Interviewer: What is the starting design, and how does it sit on its target, a carboxypeptidase regulatory-like domain-containing protein from Burkholderiales?

Target: MKLSAVVQLIDGFSQAPAVGFQPRFLLNQKPFMPLAKPQAFYAFSDLDDGDYRLTALAPQFFAQEVAFRVPLRLPLAAAIVPCYLAPSPLYPYPPGTTLIRGQVLQAGTRLPLAGVSVSASYPNWQEKPKSAATLSSDYGKYDGRYALALGGKLAPDTQVVLSFSKAGYASVEKQLLLQPATTQFVDIEMR

Starting binder: GIAIQDVVEQALNKTDIKVTAKEMYNGAKQLRDDYGYDKEITDKFIDALKKLAKKTDKKISIKKMGKILVKIFPKNKKFVKDLLLFMLIMYD

Computed backbone of the complex, before any changes:
Amino acid sequence: MKLSAVVQLIDGFSQAPAVGFQPRFLLNQKPFMPLAKPQAFYAFSDLDDGDYRLTALAPQFFAQEVAFRVPLRLPLAAAIVPCYLAPSPLYPYPPGTTLIRGQVLQAGTRLPLAGVSVSASYPNWQEKPKSAATLSSDYGKYDGRYALALGGKLAPDTQVVLSFSKAGYASVEKQLLLQPATTQFVDIEMR
Amino acid sequence: GIAIQDVVEQALNKTDIKVTAKEMYNGAKQLRDDYGYDKEITDKFIDALKKLAKKTDKKISIKKMGKILVKIFPKNKKFVKDLLLFMLIMYD
């Protein structure tokens, strides 16, 4: 058995190894099971030389694709392929996270609208400009839903500019007052 | 921002995987024989780990093993990191 590649899943919210769930993988678009190791390392052995595309799948994150080449290049520490996972609406945010959640619907039909870019611009507690972004999901019953975490320390009554955009739709902008460590719900329709 | 090397170092510090000295020198032999690591360096580690294996067959944490190896070979910290990572990835 010879090690061909090593991938580490990294939680895009915490910036730590992405643990606490069982991911699935597609290697070159086909289901594949690497050897799972502690700290979200995944070992791929006995692959033919060549280029690969790996898709990591878990409900808690949006699907993410990374590329790697076999054989891996030494030294081993430099050969680890990072796979940064962006939180989906099902991500288990810790208590105290400042969140905006909601659903995006298509106007008229009121059908869920996935793939909408949702972004926020806001000041932190020191008035430094910050931003955050996510997507509305297409996952099962969460279709059209989003969850946007605002990072950093926030003052009471933080003013947030929330923007929604998708090709073929008119953009929507909302202004909000948020309280730190709360969840505010904002549903919108796009035409 | 966070480099991949920083994330790997954090992972090694958080792991509770335990290994024997025999498993460690077998890992070093694989790095030498199958992955082309420098023989002069790896042979020193193999010899030191064989001596430790004669004294004890207990499993100890990868973190503690790394501290032992850095004390013996303070000039080869990069190899210690790669060996510990290899053990994390390849051994149960």
């Amino acid at each position: 058995m010879k090690l061909s590649a090593v991938v580490q899943l990294i939680d895009g919210f915490s910036q730590a190894p992405a643990v606490g769930f069982q991911p699935r993988f597609l290697l070159n678009q086909k289901p594949f099971m690497p050897l799972a190791k502690p700290q979200a390392f995944y070992a791929f052995s006995d692959l033919d030389d060549g280029d690969y595309r790996l898709t990591a799948l878990a409900p808690q994150f949006f699907a993410q694709e990374v590329a790697f080449r076999v054989p891996l290049r030494l030294p081993l520490a430099a050969a680890i392929v990072p796979c940064y996972l962006a939180p989906s609406p099902l991500y288990p945010y810790p208590p105290g996270t400042t969140l905006i959640r909601g659903q995006v619907l298509q106007a008229g039909t009121r059908l869920p609208l996935a793939g909408v870019s949702v972004s926020a611009s806001y000041p932190n507690w020191q008035e430094k400009p910050k931003s955050a972004a996510t997507l509305s999901s297409d996952y099962g019953k969460y279709d059209g839903r989003y969850a946007l975490a605002l990072g950093g320390k926030l003052a009471p009554d933080t003013q947030v500019v929330l923007s929604f955009s998708k090709a073929g739709y008119a953009s929507v902008e909302k202004q909000l007052l948020l309280q730190p460590a709360t969840t505010q719900f904002v549903d919108i329709e796009m035409r | 921002g966070i480099a991949i090397q920083d994330v790997v170092e954090q992972a090694l510090n958080k792991t509770d995987i335990k290994v024997t000295a025999k498993e460690m020198y077998n890992g070093a032999k694989q790095l030498r024989d199958d992955y082309g690591y420098d023989k002069e360096i790896t042979d020193k580690f193999i010899d030191a780990l064989k001596k430790l294996a004669k004294k004890t067959d207990k499993k100890i944490s990868i973190k503690k093993m790394g501290k032992i190896l850095v004390k013996i070979f303070p000039k080869n910290k990069k190899f210690v990191k790669d060996l510990l990572l290899f053990m994390l990835i390849m051994y149960d």

Designer: It is a 92-residue helical minibinder. Its helix 5 lies across the target's hydrophobic Leu3, Val6, Phe41 and Leu76. Helix 1 reaches target Gln39 and Ile80, while binder Tyr35 and Tyr37 hydrogen-bond to the target's backbone. However plausible, these structures and all the binding outcomes are computed, not measured.

Interviewer: With that as the reference, what does F86W do in helix 5?

Designer: It gives a predicted loss. Binder Phe86 rests against target Leu76, whereas the tryptophan candidate cannot be placed reliably. The bigger ring may not fit.

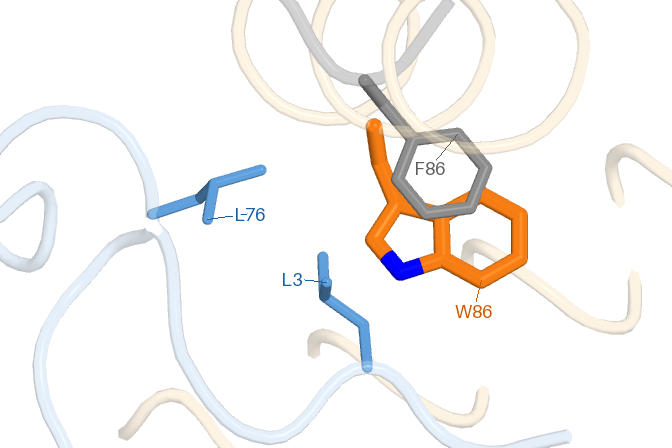
F86W near target Leu3 and Leu76, with the old side chain gray, the new one orange and target residues blue. Only one of the repeated predictions is pictured each time, with dashes for its possible hydrogen bonds; the discussion ignores those that don't recur across predictions.

Interviewer: And I89L, in the same helix?

Designer: A large predicted gain makes this the reference. Isoleucine touches target Leu3 and Val6; leucine touches Val6 and Phe41. Binder Asp34 also gains a backbone hydrogen bond to target Lys2, though some packing elsewhere goes. The two side chains are equal in size, so leucine's branching probably suits this surface better.

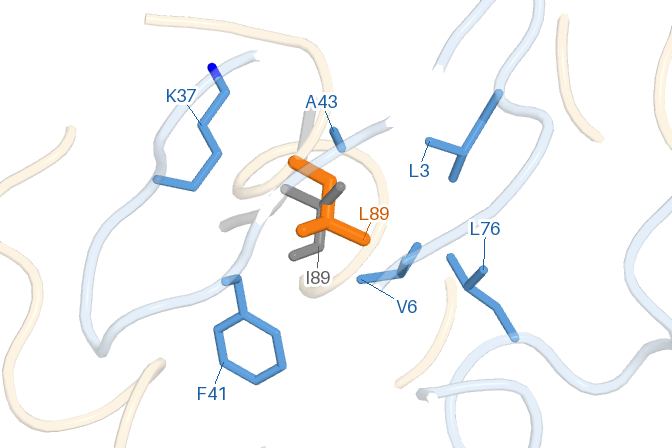
I89L among target Leu3, Val6 and Phe41.

Interviewer: What about I4N with Y91Q, both in loops?

Designer: The pair brings a predicted gain and is carried forward. Binder Ile4 only grazes target Ala77 and Ile80, and asparagine makes no lasting contact. Position 91 keeps its backbone hydrogen bond to target Lys37, while binder Asp92 loses its salt bridge there. Polar residues may suit these loops, but the contacts don't explain the gain, and neither mutation can be credited alone.

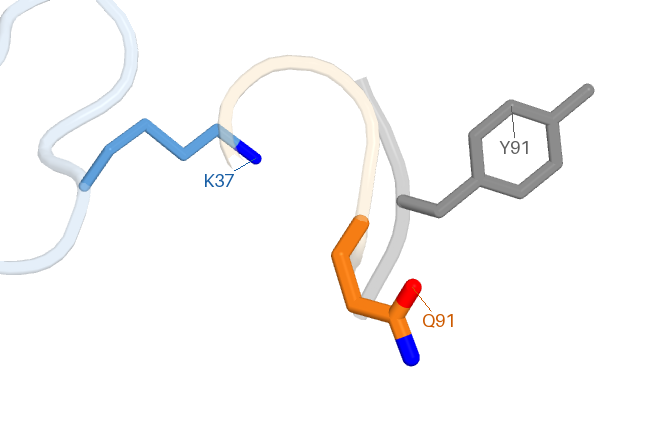
Y91Q beside target Lys37.

Interviewer: How does A11L, in helix 1, fare with F86Y?

Designer: The result is a predicted loss. Position 11 trades target Gln39 for Pro38 while keeping Phe41, and binder Tyr86 adds a hydrogen bond to target Leu3's backbone. The binder shifts, and its Tyr35 stops packing against target Lys2 and Leu3, which may outweigh the new contacts.

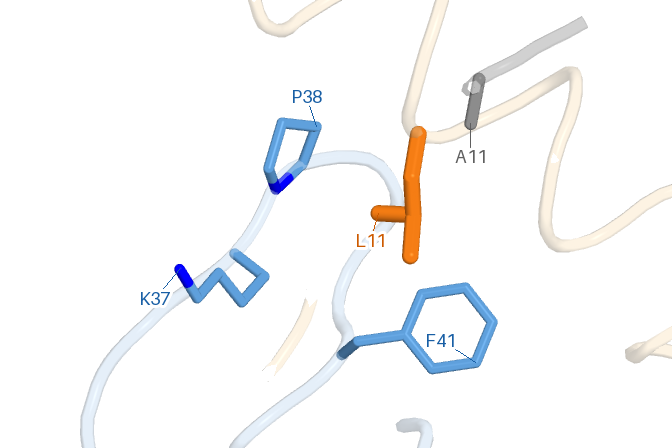
A11L near target Pro38 and Phe41, with the old binder overlaid on the new pose.

Interviewer: What happens with L89M?

Designer: A large loss is predicted, so leucine stays. In the reference it touches target Val6, Phe41 and Leu76, and its backbone bonds to Lys37. Methionine adds Leu3 and Ala43 but gives up Leu76 and that bond. Since isoleucine also trails leucine, shape seems to matter beyond hydrophobicity.

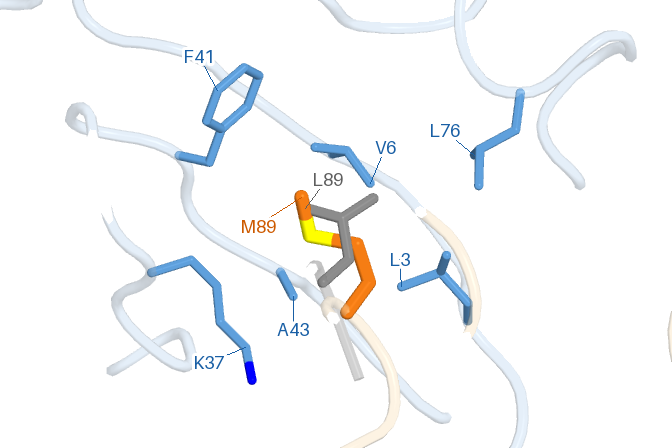
L89M among target Leu3, Val6, Phe41, Ala43 and Leu76.

Interviewer: And D6F, just before helix 1?

Designer: That candidate shows a large predicted loss. Neither residue holds a contact with the target, although binder Lys14 leaves target Gln39 and binder Asp82 leaves target Pro75. Aspartate can stabilize the start of a helix, so the cost may be indirect.

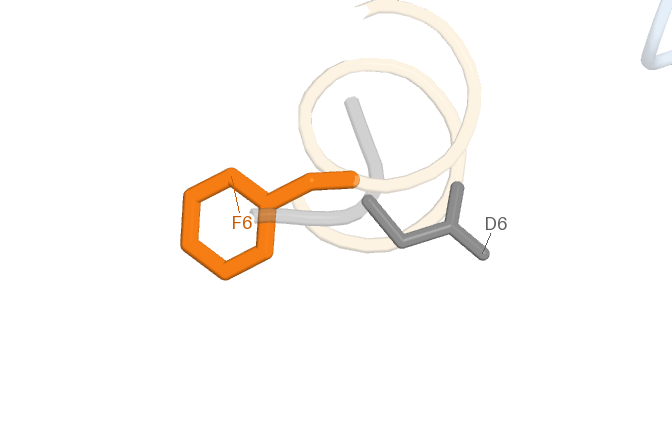
D6F, with no target residue close enough to draw.

Interviewer: What does Y35S do in helix 2?

Designer: It produces a large predicted loss. Tyrosine lies against target Lys2 and Leu3 and hydrogen-bonds to Leu3's backbone; serine merely brushes Leu74. The pose moves, and binder Tyr37 loses its bond to target Leu76. Serine is probably too short to anchor this edge.

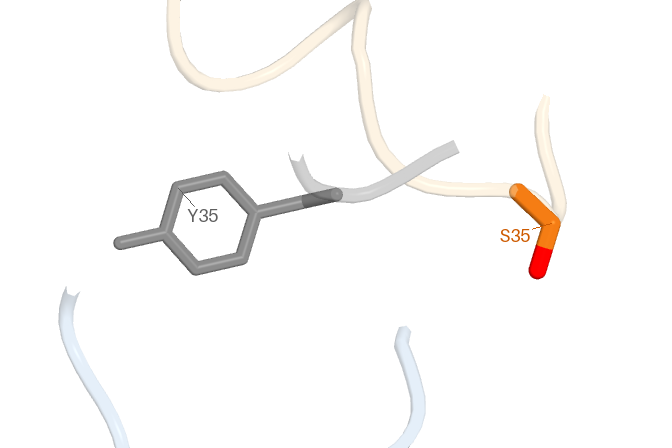
Y35S, with the old binder overlaid on the new pose and no target residue close enough to draw.

Interviewer: Suppose A11L comes with K81A, in helix 5?

Designer: The predicted loss is large. Binder Leu11 keeps target Phe41 but drops Gln39, and trimming Lys81 removes its contact with target Ala77. Binder Leu89 also comes off target Phe41 and Leu76. Both A11L candidates lose, suggesting crowding, though neither isolates that mutation.

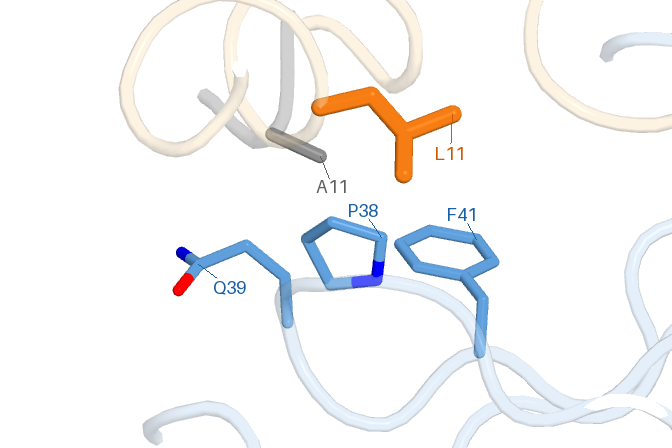
A11L beside target Pro38, Gln39 and Phe41.

Interviewer: How about D34N, in helix 2?

Designer: Predicted binding is essentially unchanged, and the reference stands. Both residues bond to target Lys2 through their own backbone, which may be why removing the charge matters little.

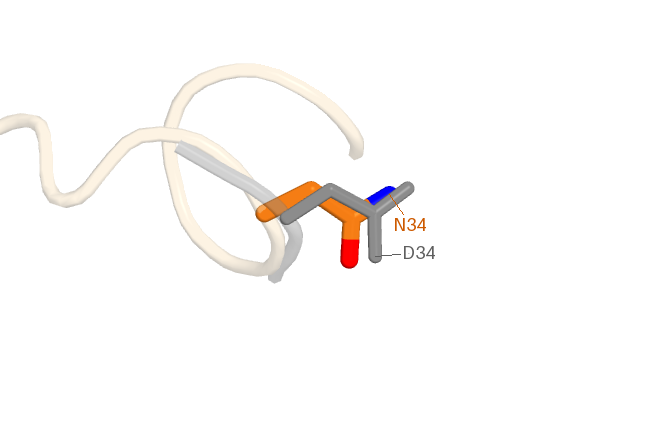
D34N, with no target residue within drawing range.

Interviewer: And Y35H, next door?

Designer: It comes out as a large predicted loss. Histidine touches target Lys2, Leu3 and Leu74 but lacks the hydrogen bond to Leu3, and binder Leu89 loses target Lys37 and Leu76. Taken with serine, this suggests the site needs tyrosine's reach, a hydroxyl held at the end of a ring.

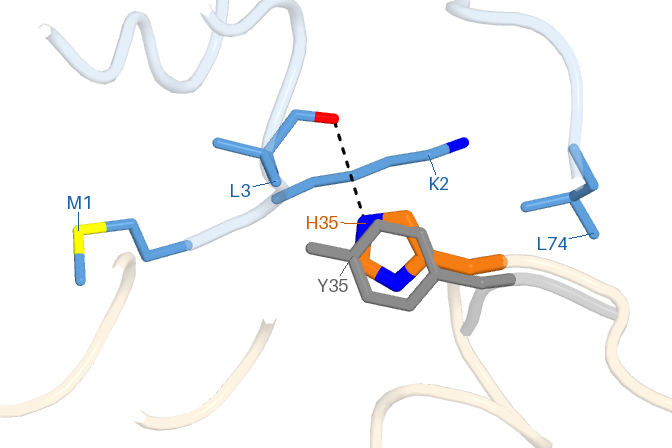
Y35H near target Lys2, Leu3 and Leu74.

Interviewer: What comes of L85F, in helix 5?

Designer: A predicted gain, and it becomes the reference. Phenylalanine keeps target Leu76 and Ile80 and exchanges Ala77 for Phe41, plausibly a favorable aromatic pairing. Binder Val7 also meets Phe41, and binder Gln10 hydrogen-bonds to target Gln39, although the binder's Asp34 and Asp82 lose hydrogen bonds.

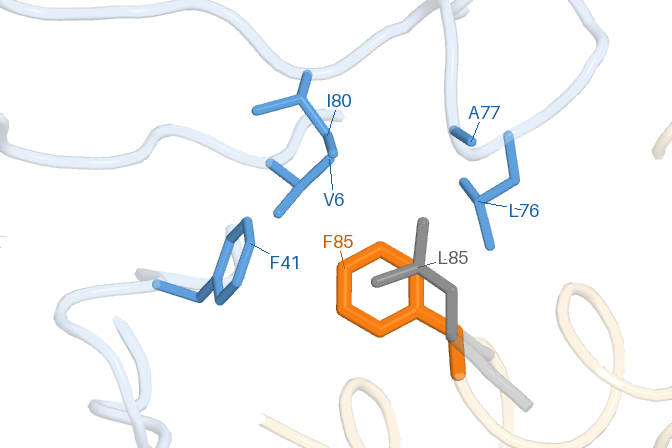
L85F among target Phe41, Leu76, Ala77 and Ile80.

Interviewer: And V7L, in helix 1?

Designer: Here the prediction is a large loss. Valine sits against target Phe41, whereas leucine meets Gln8 instead, and binder Ala11 leaves target Pro38. The longer side chain apparently fits poorly beside the ring.

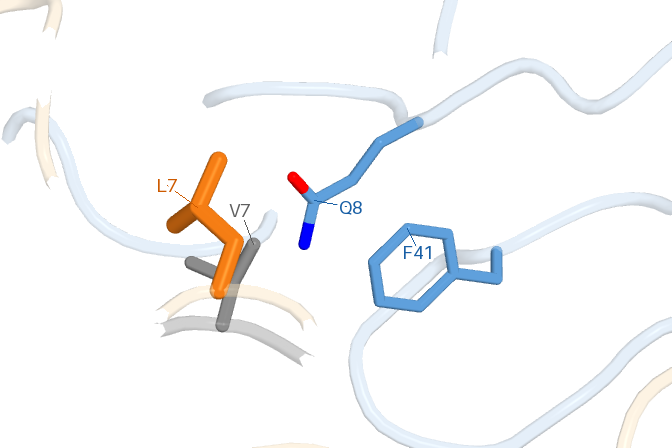
V7L near target Gln8 and Phe41.

Interviewer: What about Q10L with A11K, further along that helix?

Designer: Together they give a large predicted loss. Binder Leu10 cannot make glutamine's hydrogen bond to target Gln39. Binder Ala11 nestles against target Pro38, Gln39 and Phe41, but lysine only skims Gln39, and the pose shifts. The missing bond, the added bulk and charge, or both could be responsible.

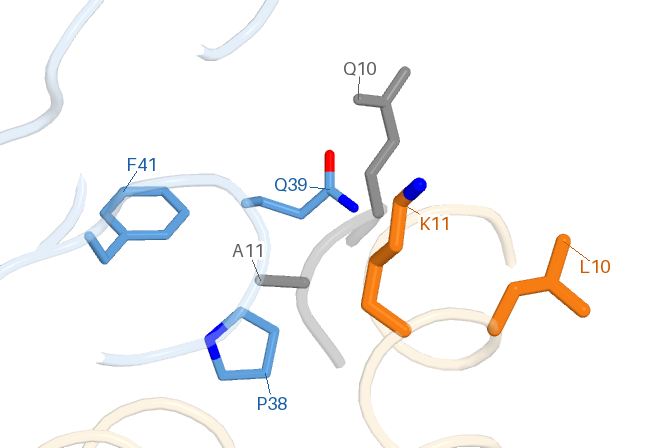
Q10L and A11K beside target Pro38, Gln39 and Phe41.

Interviewer: How does M90Q fare in helix 5?

Designer: It is about neutral in the predictions, so methionine stays. Packing against target Met1, Lys2 and Leu3 gives way to hydrogen bonds with the backbone of Met1 and Leu3, seemingly an even trade.

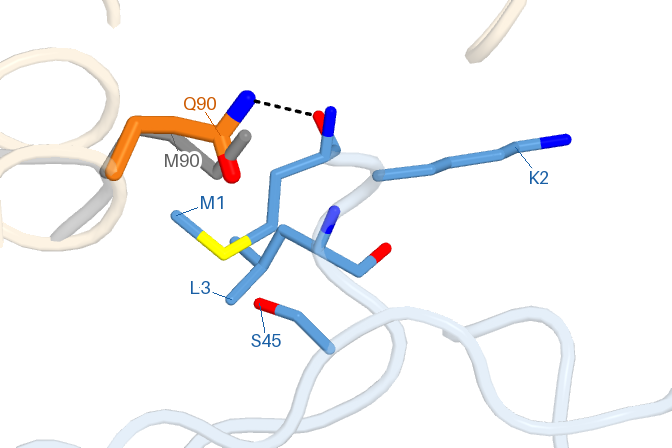
M90Q near target Met1, Lys2 and Leu3.

Interviewer: And V8A, in helix 1?

Designer: A large predicted loss follows. Valine only lightly touches target Phe41 and Ile80, and alanine grazes Ala77. Yet binder Gln10 loses target Gln39 and binder Ala11 loses target Pro38, so valine may help position the helix.

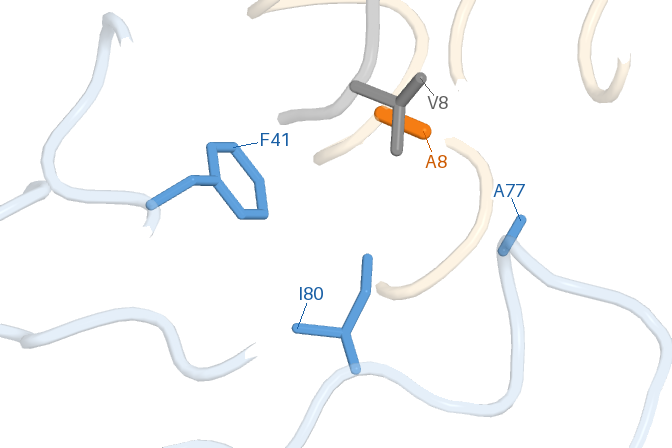
V8A near target Phe41, Ala77 and Ile80.

Interviewer: Which candidate is best overall?

Designer: The one carrying I4N, L85F, I89L and Y91Q, with a large predicted gain over the start and a confidently modelled interface.

Its sequence is: GIANQDVVEQALNKTDIKVTAKEMYNGAKQLRDDYGYDKEITDKFIDALKKLAKKTDKKISIKKMGKILVKIFPKNKKFVKDLLFFMLLMQD

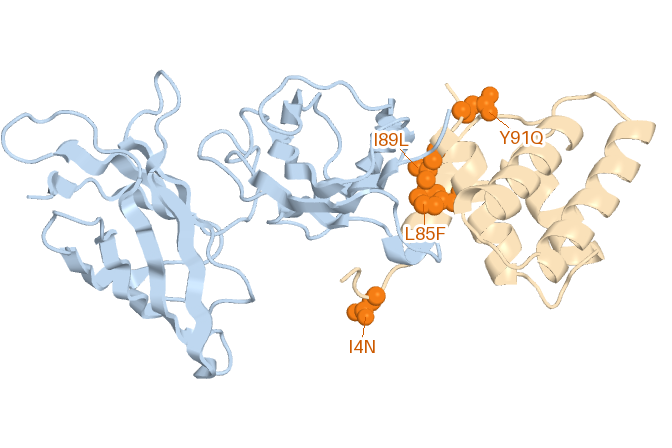
The final complex, with the target pale blue, the binder pale orange and the side chains changed from the start as orange spheres.

Interviewer: So what does this target want from a binder?

Designer: The predictions favor closely fitted hydrophobic side chains on binder helix 5: phenylalanine at 85 and 86 and leucine at 89, covering target Leu3, Val6, Phe41 and Leu76. Alongside, binder Tyr35 and Tyr37 hold the target's backbone. On helix 1 they favor valines at 7 and 8, with Gln10 and a small Ala11 facing target Gln39. Binder position 34 tolerates asparagine, and 90 tolerates glutamine.

They argue against shortening binder Tyr35, and against tryptophan at 86, isoleucine or methionine at 89, leucine at 7, alanine at 8 and phenylalanine at 6. Bulk at 11 also looks unfavorable, though that rests on paired mutations alone.